Scientist: The target is the DUF5626 domain-containing protein from Listeria fleischmannii, or possibly one domain of it: MLTYKTMTIKVDAAEVDDLITYDMNDDTILSETYIDSNGETGTATIAPDLENVLLRTTIGSGTRQYTISYKDTVTNTSFKIKCKKVGSSGEIQSAYDLRYKTVINKVDSASVKKLSTKKAQANFRFSNYIMSWTGFYGVKVSGSKLVGYHD

The starting minibinder is: NKKKKKKKRKLFKQYLREQAEVVKEYEKLKEELESSDDDDDEKEKLEKLLMDVMIELYEEFKKKMEAVN

All structures and effects here come from comparing computed predictions, and none is measured.

The first edit is Val23Ile, in the binder's first helix. The starting design has no reliable pose, so Val23 has no assignable contacts. If this were the only difference, would predicted binding stay the same?

Colleague: No, it would rise greatly. The binder now settles into place, with Ile23 against the target's Ile104, Asn128 and Tyr129. The extra methyl group probably helps fill a largely hydrophobic patch between these loop residues. This becomes the working design.

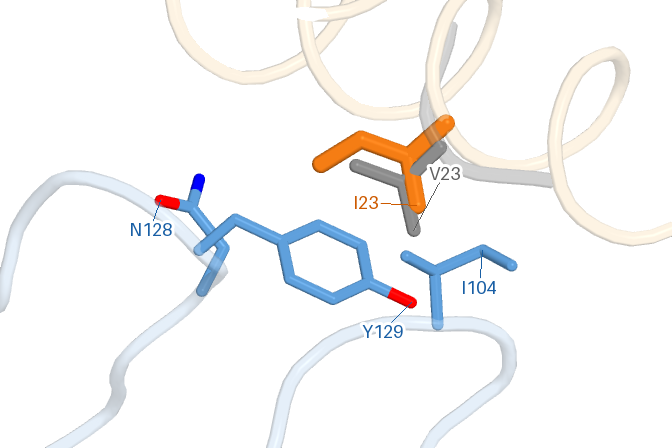
Val23Ile by target Ile104, Asn128 and Tyr129, with the old binder overlaid on the new pose, the old side chain gray, the new one orange and the target blue. Each close-up shows one of several predicted models, with close polar atoms joined by dashes; the text follows the consensus of the predictions, so the two can differ.

Scientist: Next come Lys5Arg and Tyr15Leu, both in the first helix. Lys5 grazes the target's Asp12, Ala13 and Ala14, while Tyr15 rests on its Met131. Does the pair weaken or strengthen the modelled grip?

Colleague: It weakens it sharply, and no dependable pose remains. Losing the ring against Met131 could be responsible, but this step cannot separate the edits. Neither is kept.

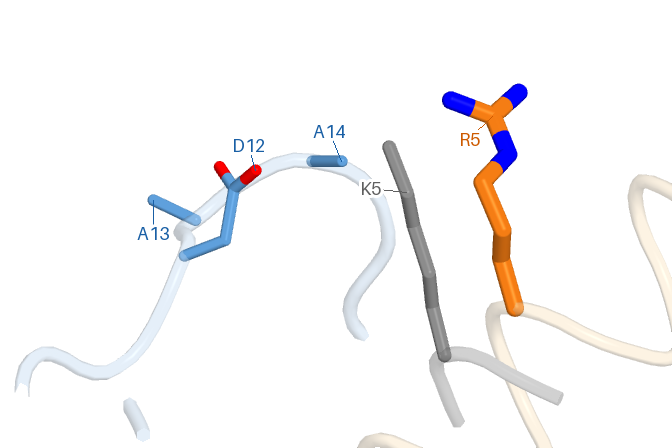
Lys5Arg beside target Asp12, Ala13 and Ala14.

Scientist: Binder Leu16 lies against target Trp133, and Ala20, a turn along the helix, just reaches target Val74 and Ile104. Any predicted benefit from Leu16Ile with Ala20Gly?

Colleague: None, the pair is a liability and is dropped. Ile16 touches both Met131 and Trp133 on the target, while Gly20 only brushes Ile104. Glycine and beta-branched isoleucine both favor helices less than the residues they replace, so either might be at fault.

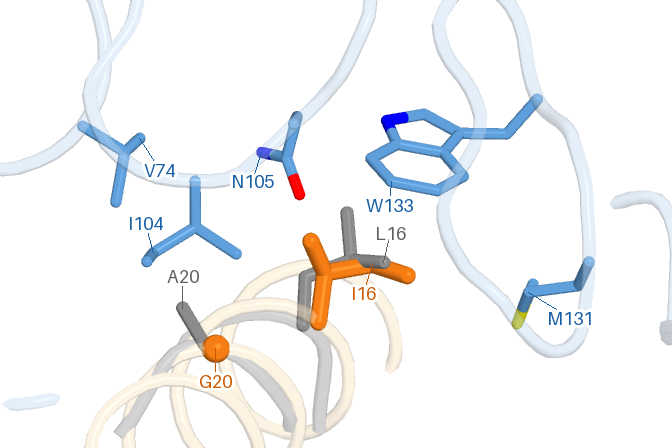
Leu16Ile and Ala20Gly with target Val74, Ile104, Asn105, Met131 and Trp133.

Scientist: In the binder's second helix, Met54 sits on target Ile130. Is binding expected to be better or worse after Met54Trp?

Colleague: Much worse, apparently, and the binder's placement becomes uncertain. A rigid double ring is probably too bulky for a space that suits a flexible chain. Met54 stays.

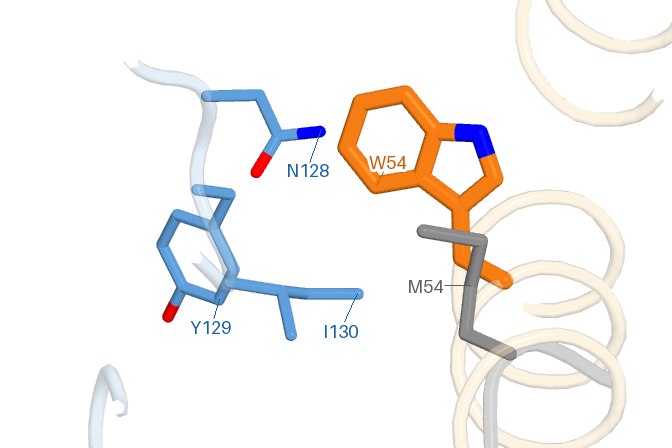
Met54Trp near target Asn128, Tyr129 and Ile130.

Scientist: Consider Ile23Val with Glu47Gln. Ile23 contacts target Ile104, Asn128 and Tyr129, whereas Glu47, in the second helix, has no lasting partner on the target. Do they raise, lower or preserve predicted binding?

Colleague: They lower it greatly, and the pose is lost. Restoring valine undoes the first step, which is probably explanation enough, so we learn little about Gln47. The working design is unchanged.

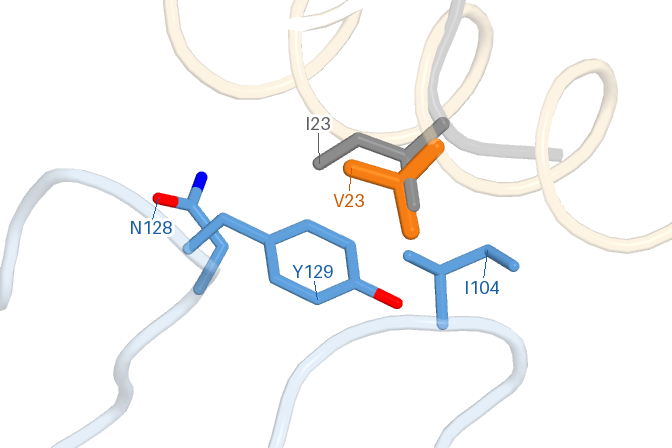
Ile23Val by target Ile104, Asn128 and Tyr129, with the variant overlaid on the earlier pose.

Scientist: Lys43, also in the binder's second helix, makes no consistent contact with the target. If Lys43Val were the only change, would modelled binding remain the same?

Colleague: Yes, roughly. Val43 makes no consistent contact either, so the position seems to lie outside the interface. We keep the lysine.

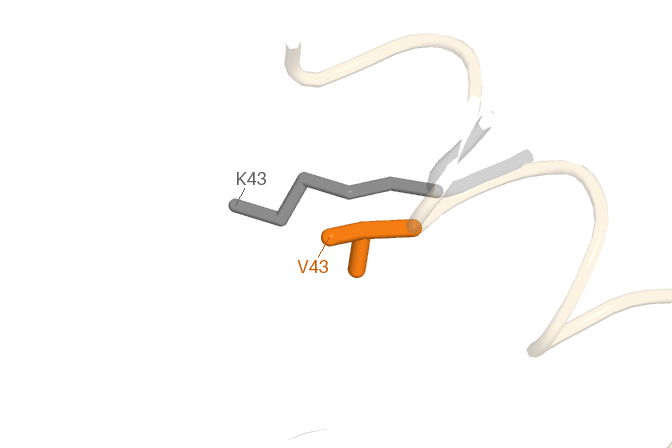
Lys43Val, with no target residue near enough to draw.

Scientist: Now take Tyr15Leu alone, replacing the binder's ring that rests on target Met131. Does that weaken or strengthen the predicted grip?

Colleague: It weakens it severely, leaving no trustworthy pose. This edit could therefore account for the earlier loss alongside Lys5Arg. In this sequence the binder seems to depend on tyrosine's broad surface against the methionine, so Tyr15 stays.

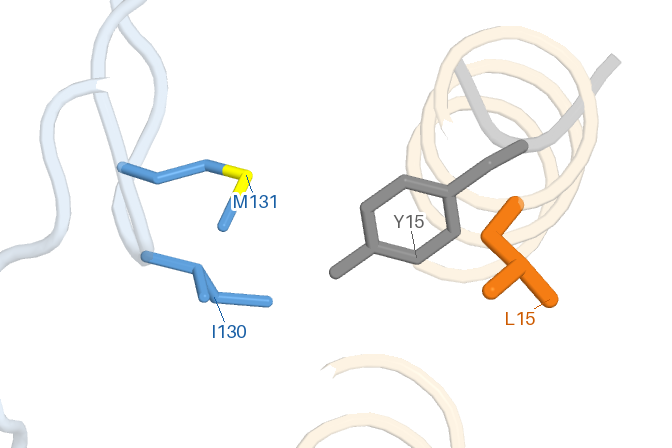
Tyr15Leu beside target Ile130 and Met131.

Scientist: In the binder's second helix, Met54 contacts target Ile130, and Ile55 contacts target Tyr4. Any computed benefit from Met54Leu with Ile55Met?

Colleague: Yes, a predicted benefit, and both enter the working design. Leu54 stays on Ile130, Met55 has no stable target contact, and binder Arg9 gains one with target Ala13. Leucine may fit Ile130 snugly, being less floppy than methionine and smaller than tryptophan, but neither edit can take the credit alone.

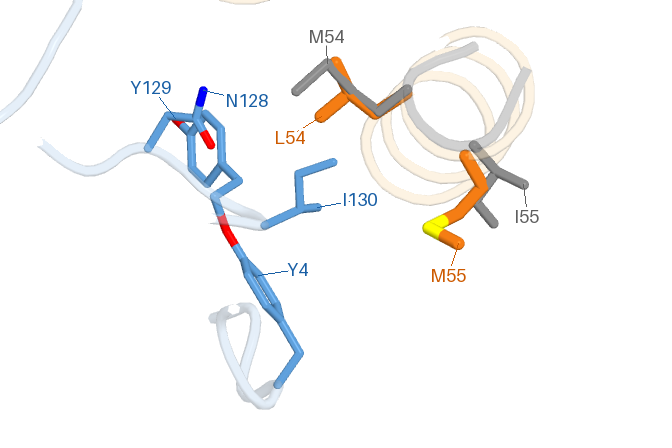
Met54Leu and Ile55Met with target Tyr4, Asn128, Tyr129 and Ile130.

Scientist: Further along that helix, Phe61 has no persistent contact with the target. Would the modelled binder do better or worse after Phe61Tyr?

Colleague: Worse, so Phe61 stays. Tyr61 has no persistent contact either, yet the first helix changes partners. Lys10 and Arg17 gain target Ser37 and Asn38, respectively, while Lys5 leaves target Ala14. Arg9 loses both target Ala13 and its hydrogen bond to the target's Val11 backbone. The contacts don't explain how an added hydroxyl causes this.

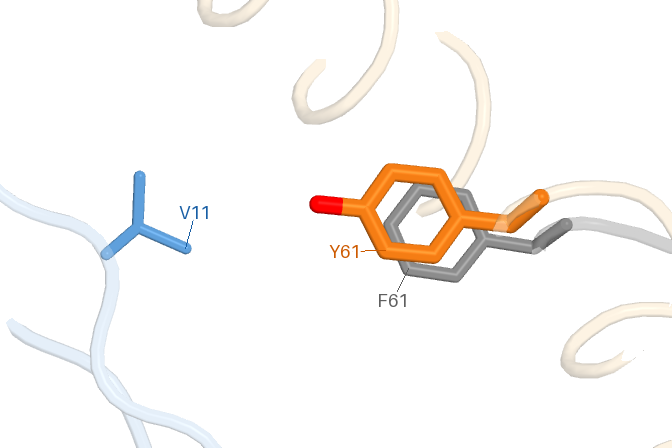
Phe61Tyr near target Val11.

Scientist: Consider Lys5Arg by itself. Binder Lys5 currently lies against target Ala14. Does the edit raise, lower or preserve predicted binding?

Colleague: It lowers it. Arg5 only skims target Asp12, and binder Arg9 again loses Ala13 and the hydrogen bond to Val11. The charge is the same, so the broader guanidinium group may simply sit less well against this target loop. We keep Lys5.

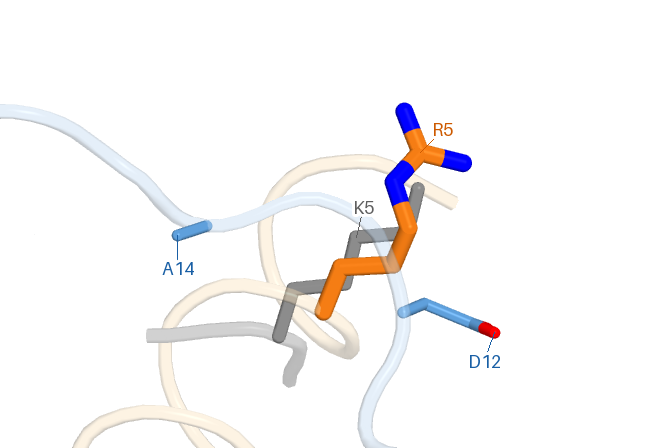
Lys5Arg beside target Asp12 and Ala14.

Scientist: Binder Ile23 still sits against target Ile104, Asn128 and Tyr129. If Ile23Pro were the only difference, would predicted binding hold steady?

Colleague: No, it would fall, and the pose shifts. Of those partners, Pro23 retains only Ile104. Binder Tyr15 and Gln19 form hydrogen bonds with target Asn128 and Asn105, respectively, and Ala20 meets target Val103, but Lys5 and Arg9 lose their hold on Val11, Ala13 and Ala14. Proline, like valine, probably lacks the reach for this patch, and it can also kink a helix. Ile23 stays.

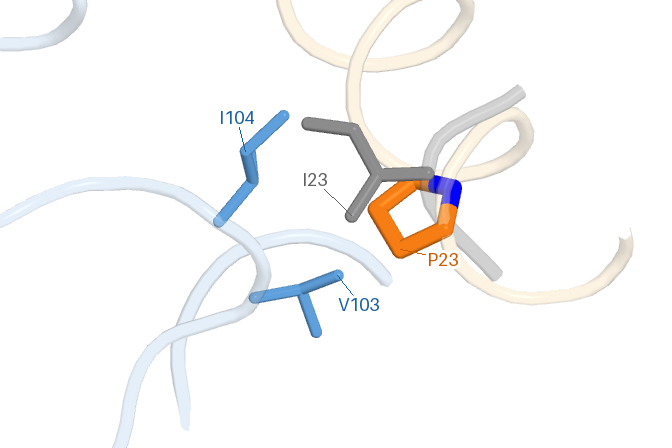
Ile23Pro by target Val103 and Ile104, with the old binder overlaid on the new pose.

Scientist: What about Leu16Ala, where the binder's leucine leans on target Trp133? Does it weaken or strengthen the modelled grip?

Colleague: It weakens it drastically, and the binder no longer docks convincingly. Alanine suits a helix well, so the likely cause is the loss of hydrophobic surface against the tryptophan ring. We keep Leu16.

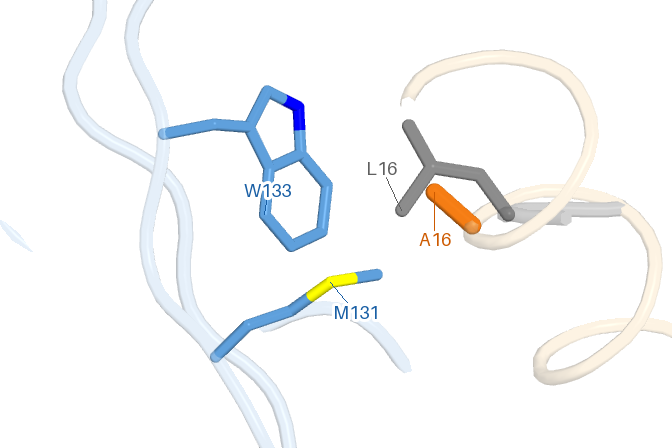
Leu16Ala beside target Met131 and Trp133.

Scientist: Near the start of the binder, Lys6 makes only glancing contact with target Asn38. Any predicted benefit from Lys6Ala?

Colleague: None, it's a liability and is discarded. Ala6 brushes target Ala14, binder Arg9 loses Ala13, and binder Lys13 loses its hydrogen bond to the backbone of target Asp151. Removing positive charge near the target's acidic residues may matter, though Lys6's own contacts don't establish that.

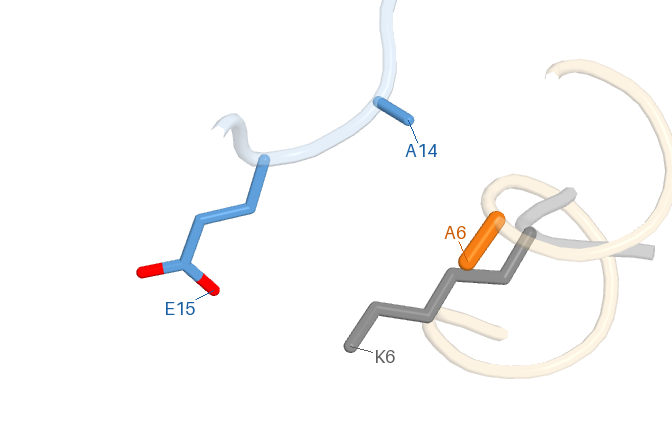
Lys6Ala near target Ala14 and Glu15.

Scientist: Binder Phe12 nestles among target Ile9, Val11, Met131 and Trp133, and Ile23 occupies its patch by Ile104, Asn128 and Tyr129. Is binding expected to be better or worse after Phe12Met with Ile23Val?

Colleague: Far worse, with no settled pose, so neither is kept. Methionine may fill the phenylalanine's site poorly, but valine at 23 has already proved unfavorable, so we cannot single out Met12.

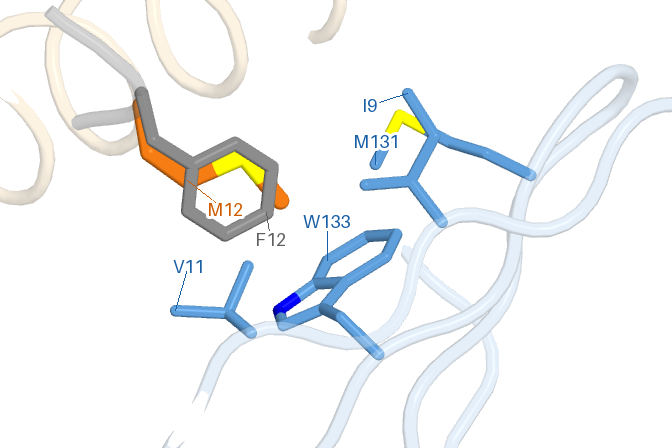
Phe12Met among target Ile9, Val11, Met131 and Trp133.

Scientist: Consider Lys24Ile. This first-helix lysine lightly touches target Val103 and Ile104. Does the edit raise, lower or preserve computed binding?

Colleague: It preserves it, more or less. Ile24 makes firmer contact with Ile104, but with no evident gain, perhaps because the position is at the exposed rim of the interface. The working design keeps Lys24.

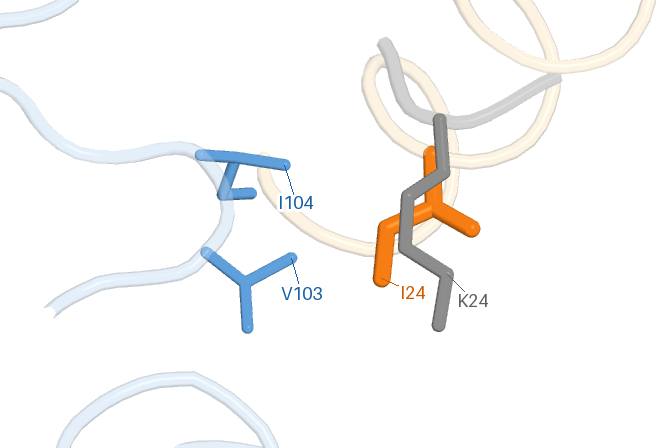
Lys24Ile beside target Val103 and Ile104.

Scientist: Return to binder Phe12, surrounded by target Ile9, Val11, Met131 and Trp133. If Phe12Gln were the only change, would predicted binding be the same?

Colleague: No, it would drop steeply, and the pose dissolves. With no other edit involved, this points directly to position 12. A polar amide probably cannot replace a large nonpolar ring in such greasy surroundings. Phe12 stays.

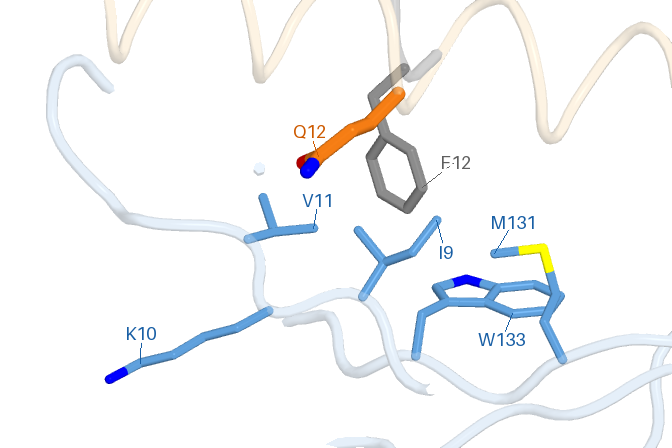
Phe12Gln with target Ile9, Lys10, Val11, Met131 and Trp133.

Scientist: Now pair Phe12Val, in that same cluster, with Met65Phe. Met65 lies late in the binder's second helix and touches target Val11. Do they weaken or strengthen the modelled grip?

Colleague: They weaken it greatly, and no clear pose emerges. Valine is nonpolar but may be too small to span the cluster, and Phe65 might crowd Val11. Their effects cannot be separated, and both are dropped.

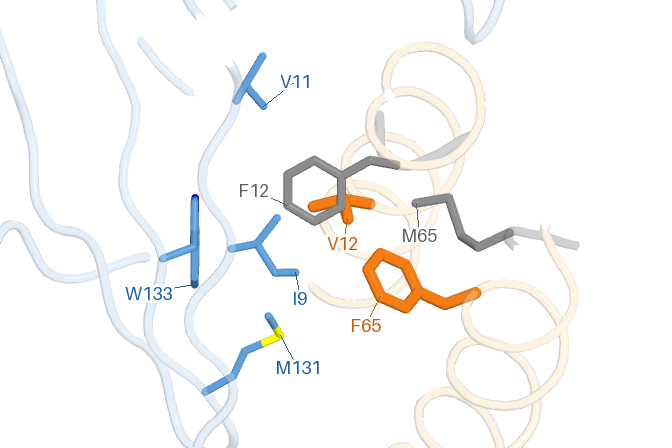
Phe12Val and Met65Phe with target Ile9, Val11, Met131 and Trp133.

Scientist: Leu50, in the binder's second helix, lies against target Tyr129. Any predicted benefit from Leu50Glu?

Colleague: None, it's a major liability, and the binder loses its defined position. Glutamate likely gives up hydrophobic contact with the ring and puts a charge where it is hard to keep hydrated. We keep Leu50.

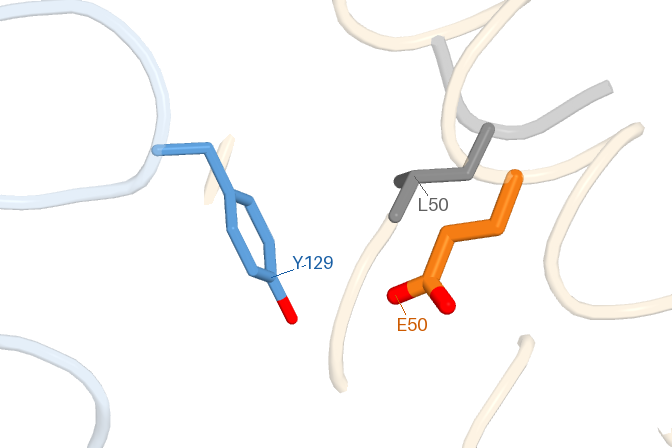
Leu50Glu beside target Tyr129.

Scientist: Take Tyr15Leu again, now with Leu54 and Met55 in the working design. Binder Tyr15 still rests on target Met131. Would modelled binding be better or worse?

Colleague: Better, and the edit is kept. Leu15 maintains the contact with Met131. Binder Lys5 gains target Asp12, Lys10 gains Ser37, and Met51 trades Leu2 for Tyr129. Binder Arg9 loses Ala13, and Lys13 loses its hydrogen bond to Asp151.

Only positions 54 and 55 differ from the sequence in which this edit alone abolished the pose. Perhaps that pair seats the binder well enough for a smaller residue at 15 to fit, though the contacts don't show how.

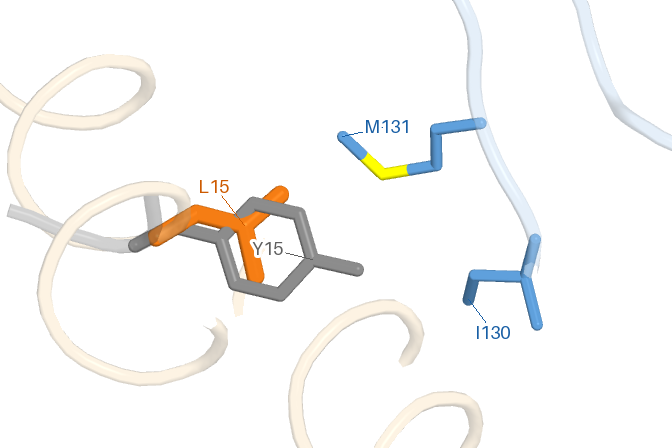
Tyr15Leu beside target Ile130 and Met131.

Scientist: Which design comes out best overall?

Colleague: The one carrying Tyr15Leu, Val23Ile, Met54Leu and Ile55Met. It has a confidently modelled interface and is predicted to bind far better than the start: NKKKKKKKRKLFKQLLREQAEVIKEYEKLKEELESSDDDDDEKEKLEKLLMDVLMELYEEFKKKMEAVN

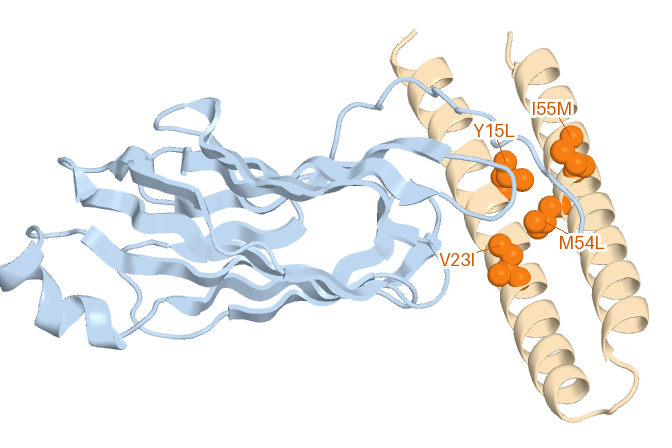
The final complex, with the target pale blue, the binder pale orange and side chains that differ from the start as orange spheres.

Scientist: So what does this target want from a binder?

Colleague: The predictions favor a hydrophobic face spread over both helices. On the first, that means phenylalanine at 12 against target Ile9, Val11, Met131 and Trp133, leucine at 16 on Trp133, and isoleucine at 23 against Ile104, Asn128 and Tyr129. On the second, they favor leucine at 50 on Tyr129, and the pairing of Leu54, on Tyr129 and Ile130, with Met55, which now reaches target Met7. Position 15 covers Met131, and leucine is favored over tyrosine there only once that pair is present.

Polar contacts border this face. Binder Lys2, Arg9 and Arg17 form modelled salt bridges with target Glu15, Asp151 and Glu40, respectively, while binder Gln19 and Glu27 hydrogen bond to target Asn128 and Tyr129. None of those binder residues was varied, so their importance is uncertain. The predictions also favor keeping Lys5, Lys6 and Phe61, while 24 and 43 each tolerate a hydrophobic swap without gain.

They argue against polar side chains at 12 or 50, alanine at 16, valine or proline at 23, and tryptophan at 54. The predicted interface favors nonpolar side chains of the right size, and that size can depend on the rest of the binder.